Side-chain swaps in a minibinder against an NTR domain-containing protein

The target is an NTR domain-containing protein from Euteleostomi.

Target sequence: MFPSPVLAGTVITTVTRGGSLHATVSIINIYKEGNLAIQQAGKNMSAKVIVVCKQCPLLRRGLNYIIMGQVGEDGRGKIMPNSFIMMFKTKNQKLLNVLKNKQC

Starting binder sequence: SESLLEVLIKNPYPQGIDELDAEEKDGKITFEFIGEKIALEELPKYIRKIFKIFKSEIFKNKDGNTVLFLIVKPLPQ

All structures and binding outcomes described here are computed predictions, not measurements.

The first candidate makes the swap E19->P in the binder's first strand, where glutamate rests against target M87. It scores below the starting design, and no reliable complex is predicted. Losing the long side chain beside M87 may be responsible, and proline also fits poorly in most strands.

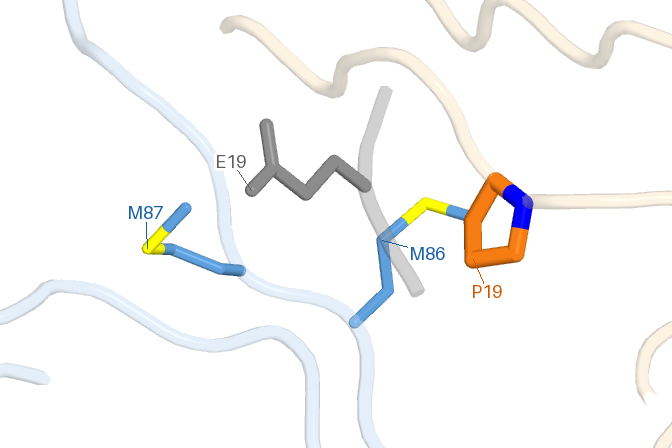
E19->P near target M86 and M87, with the old side chain in gray, the new one in orange and target residues in blue. Dashes in these pictures mark polar contacts in a single prediction; the discussion ignores those that don't recur across predictions.

Binder S3, in the opening loop, touches target K100 and N101. The swap S3->Q is predicted to be harmless but brings no advantage, and is not kept. Glutamine finds no steady partner and binder L4 leaves target L99, while binder E24 gains a salt bridge to target K94. These changes may offset one another.

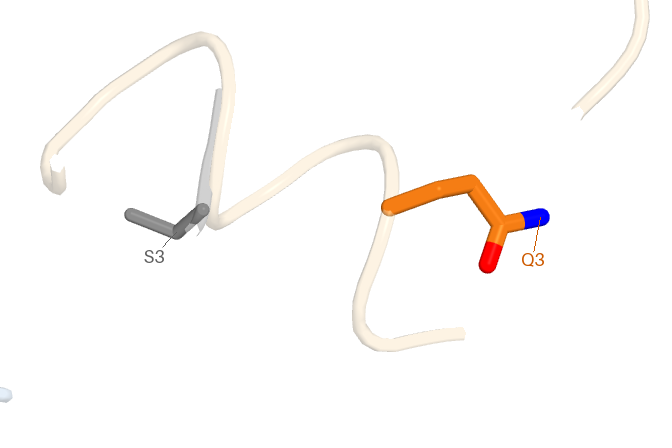
S3->Q, with the old binder overlaid on the new pose.

F33->G removes a ring from the binder's second strand that only grazes target M86. This candidate underperforms in silico and has no dependable bound pose. So small a contact hardly explains the result; the ring more likely supports the binder's own fold, which flexible glycine would loosen.

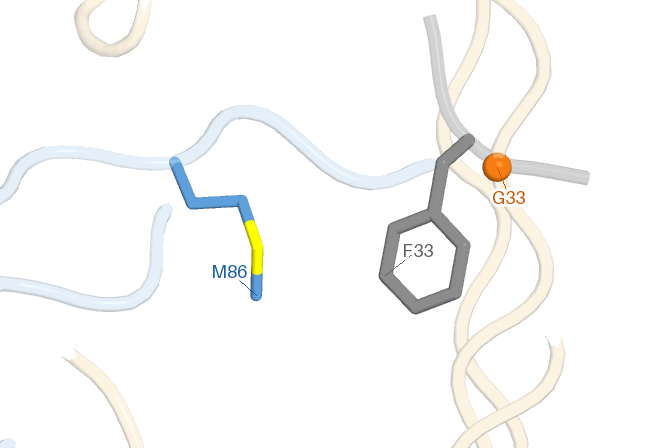
F33->G beside target M86.

In the first strand, binder A22 hydrogen-bonds through its backbone to target N92 and lies against target L95. A22->Y is predicted to be harmful, leaving the binder's placement uncertain. There may be too little room for an aromatic ring where the backbone runs so close to the target.

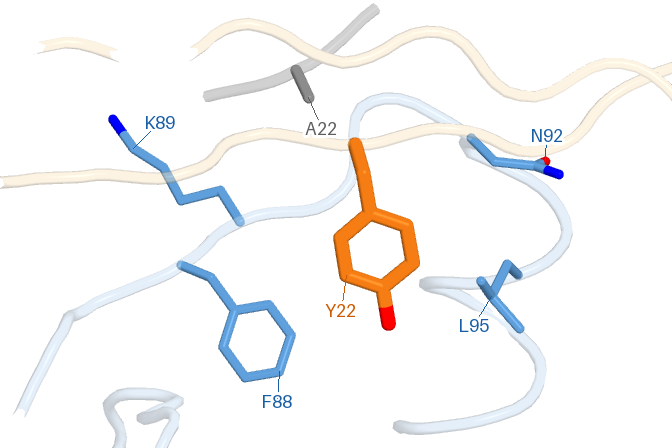
A22->Y among target F88, K89, N92 and L95.

S3->T adds a methyl group to the loop serine that touches target K100 and N101. The candidate outperforms the start in silico and becomes the working design. Threonine keeps both contacts, and binder E6 and I9 now reach target F2. A short hydroxyl side chain seems to suit this spot, and the added branch may help position the neighboring helix.

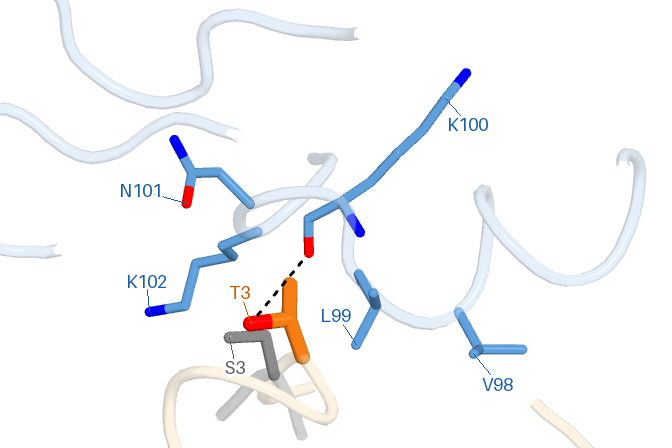
S3->T alongside target residues V98 to K102.

The next swap, L20->V, shortens a first-strand residue that contacts target M86 and forms backbone hydrogen bonds with target M87 and K89. It scores below the working design. Valine retains M86 and M87 and adds target L95, but the K89 bond goes, as do the helix contacts with target F2. The shorter side chain probably seats the binder differently, at the helix's expense.

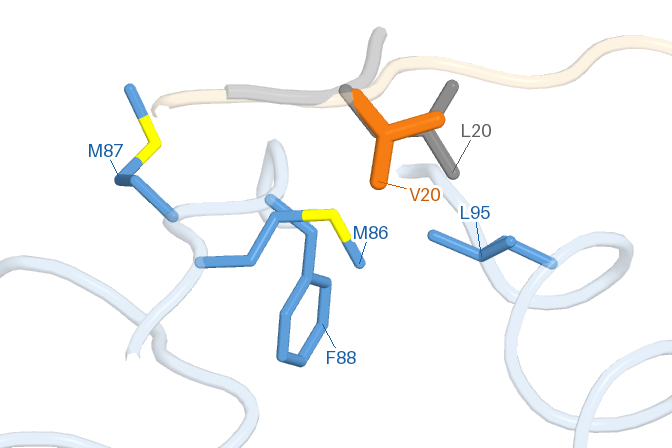
L20->V with target M86, M87, F88 and L95.

L20->K places a charge at the same site, where leucine meets target M86. This candidate scores far below the working design and yields no credible complex. The likely cost is burying a charged amine against a nonpolar surface, and leucine stays.

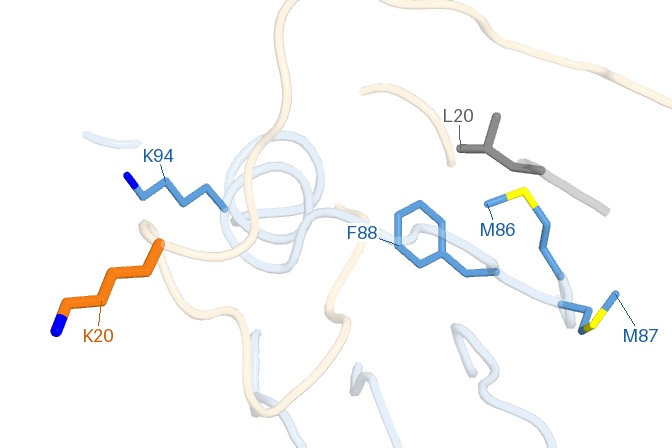
L20->K overlaid on the earlier pose, near target M86, M87, F88 and K94.

Binder P14, in the loop after the first helix, only brushes target F84. P14->K is predicted to be helpful and joins the working design. Lysine lies against both M68 and F84 of the target, although binder L4 loses a backbone bond to target V98. Both partners are nonpolar, so the benefit probably comes from the reach of lysine's hydrocarbon stem.

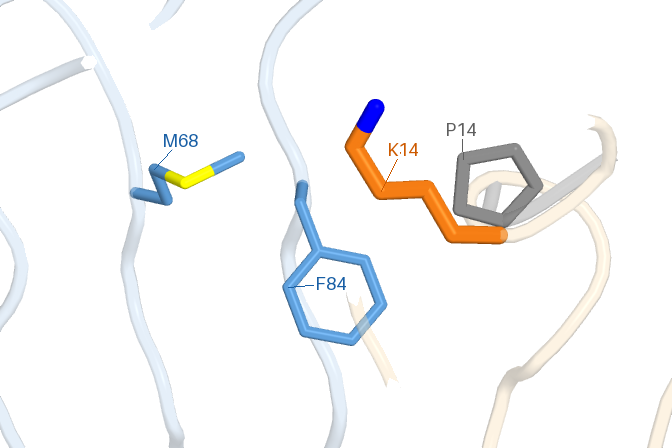
P14->K beside target M68 and F84.

D18->Q alters a first-strand residue whose backbone pairs with target M87. The candidate scores above the working design and replaces it. That pairing persists, while binder L4 gains target L95 and L96 and binder I17 gains target F84. Hydrogen bonds from binder Q15 to target N82 and from binder L20 to target K89 are lost. Glutamine adds no contact of its own, so it may act by favoring a strand more than aspartate does.

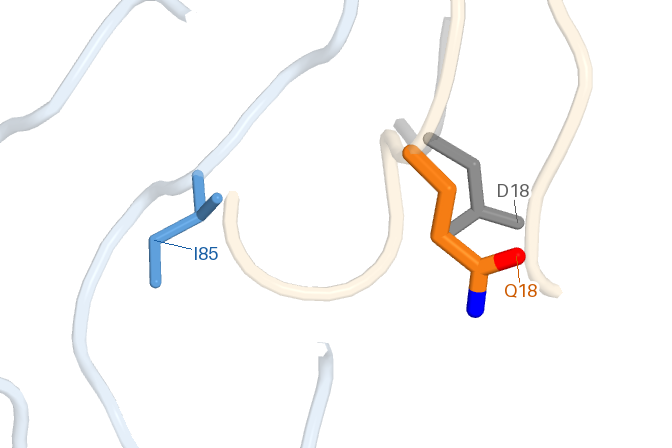
D18->Q near target I85.

A22->N puts an amide on the binder residue whose backbone bonds to target N92. It underperforms by a wide margin in silico. Asparagine forms hydrogen bonds with target M87, K89 and N92, but the binder shifts. Despite some new contacts, its L4, L8 and I9 lose target L96, M86 and F84, respectively. As with tyrosine, a side chain larger than alanine appears to disturb the fit, and extra hydrogen bonds do not compensate.

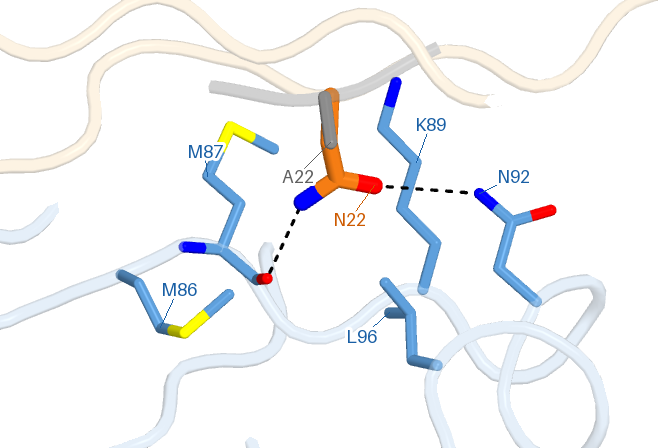
A22->N near target M87, K89 and N92, with the old binder overlaid on the new pose.

Binder K73, in the fourth strand, has no consistent contact with the target. With the charge reversal K73->E, the candidate scores about level with the working design and is not adopted. Glutamate also has no steady partner, which probably explains the indifference.

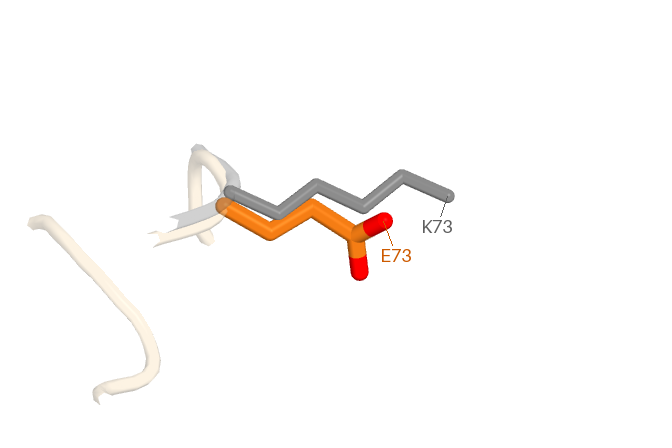
K73->E, with no target residue close enough to show.

Q18->F introduces a ring where the binder's backbone pairs with target M87. The swap is predicted to be neutral, so glutamine remains. Phenylalanine makes the same backbone bond and nothing more. That such different side chains fare alike supports the idea that this position mainly needs to hold a strand shape.

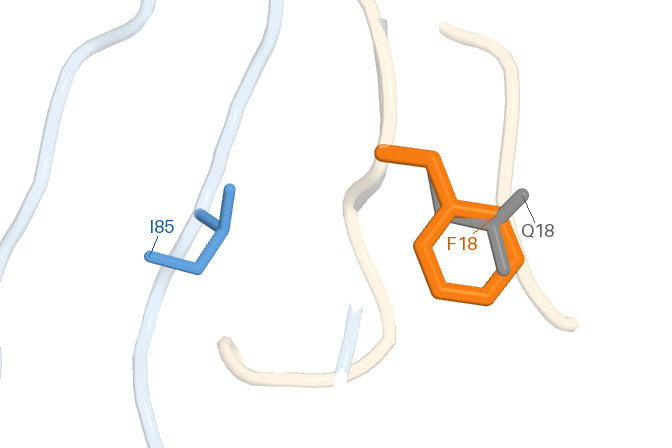
Q18->F near target I85.

K14->L exchanges the loop lysine lying on target M68 and F84 for a branched, nonpolar residue. This candidate scores below the working design. Leucine misses M68 and only skims F84, and binder I17 also loses F84, though binder L8 gains it and binder I9 reaches target V6. Reach seems to matter more than hydrophobicity here, since neither leucine nor proline spans the gap.

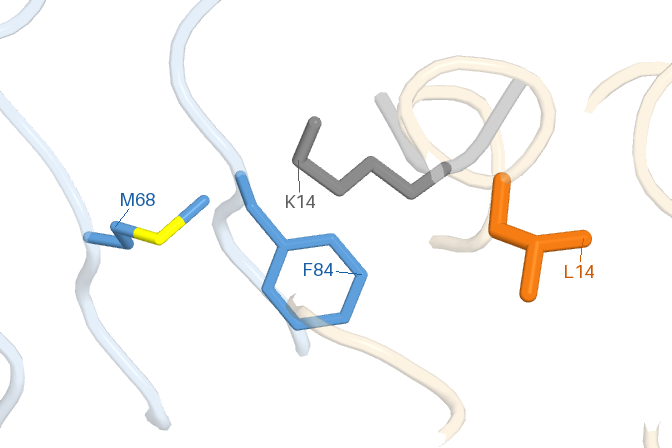
K14->L beside target M68 and F84.

In the first strand, binder D21 forms salt bridges with target K89 and K91. D21->L is predicted to be very harmful. Leucine touches K89 but cannot pair with either charge, and the binder moves, gaining backbone bonds to K89 while its L4 leaves target L95 and L96. The missing negative charge is the likely cause.

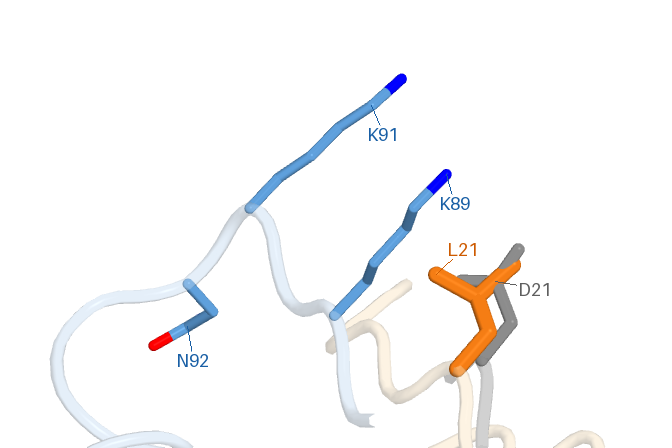
D21->L with target K89, K91 and N92.

E19->V gives the strand position resting on target M87 a short, branched side chain. The candidate falls far below the working design in silico, with no trustworthy pose. Valine usually suits strands, so backbone preference cannot explain both this result and that of proline. Glutamate's length or charge may be what counts.

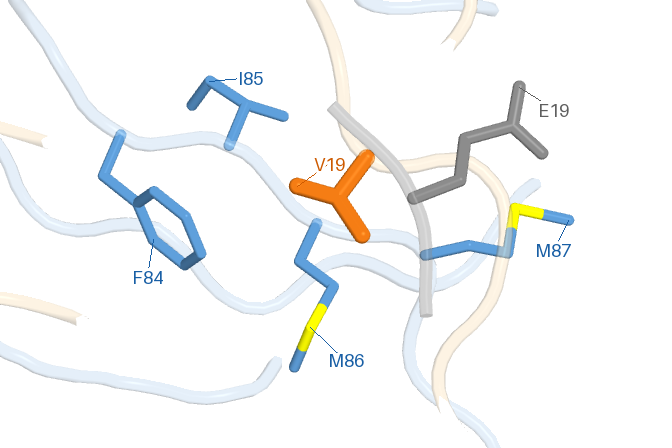
E19->V alongside target residues F84 to M87.

Binder L8, in the first helix, presses against target M86. L8->V underperforms severely in silico, and the binder cannot be placed with confidence. Valine is shorter and less favorable in helices, so it may both loosen this contact and unsettle the helix.

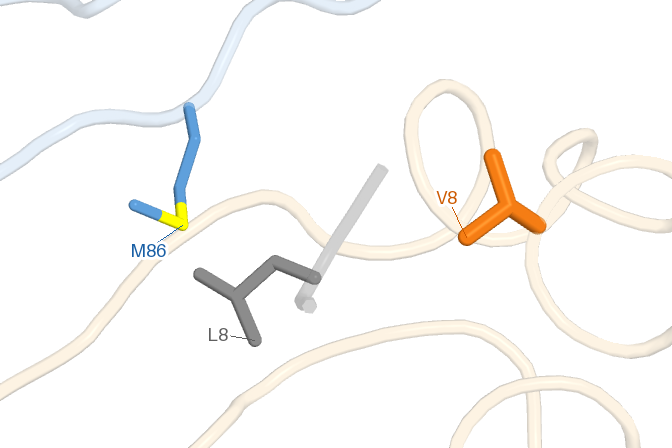
L8->V overlaid on the earlier pose, beside target M86.

D21->N keeps the shape of the aspartate that bridges target K89 and K91 but removes its charge. It scores below the working design. Asparagine still touches K89, yet both salt bridges vanish and binder L4 again loses target L95 and L96. Together with the leucine result, this suggests that the charge itself matters.

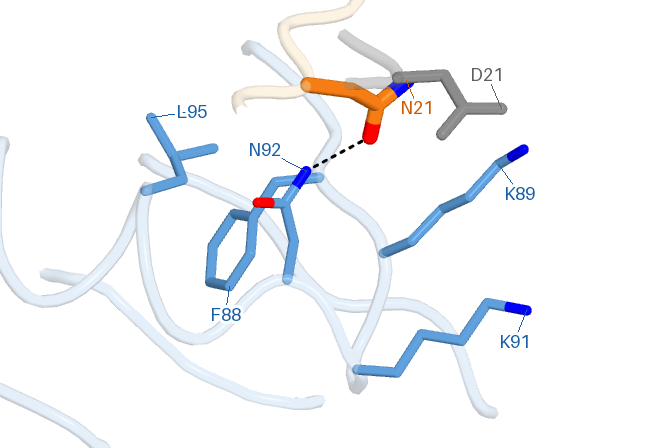
D21->N among target F88, K89, K91, N92 and L95.

The best design of the series carries S3->T, P14->K and D18->Q. It scores far above the start, and its interface is predicted with confidence.

Final binder sequence: SETLLEVLIKNPYKQGIQELDAEEKDGKITFEFIGEKIALEELPKYIRKIFKIFKSEIFKNKDGNTVLFLIVKPLPQ

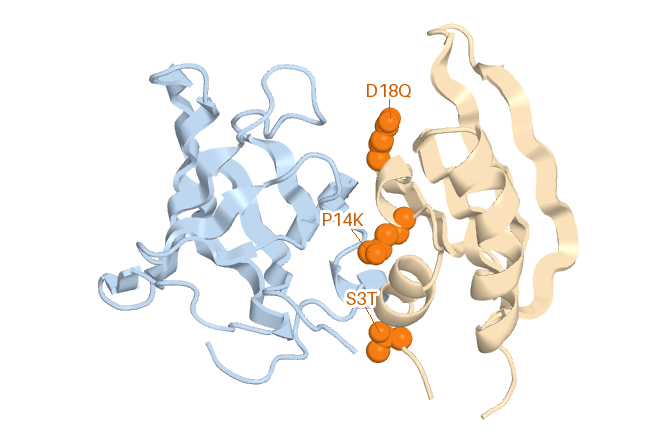
The final complex, with the target in pale blue, the binder in pale orange and side chains that differ from the start as orange spheres.

Against this target, the predictions favor a binder strand that pairs with the backbone of target M87 through positions 18 and 20. Glutamine and phenylalanine both serve at 18. The rest of the strand is more selective, favoring glutamate at 19 against target M87, leucine at 20 against target M86 and L96, a negative charge at 21 for target K89 and K91, and a small alanine at 22 beside target N92.

Next to the strand, binder L4, L5, L8, I9 and I17 cover a nonpolar surface that includes target F2, M68, F84, M86, L95 and L96. In the loops, the predictions favor threonine at 3 and a long, flexible lysine at 14 that reaches target M68 and F84. They argue against shortening binder L8 or L20, charging position 20, neutralizing 21, enlarging 22, placing proline or valine at 19, or reducing F33 to glycine.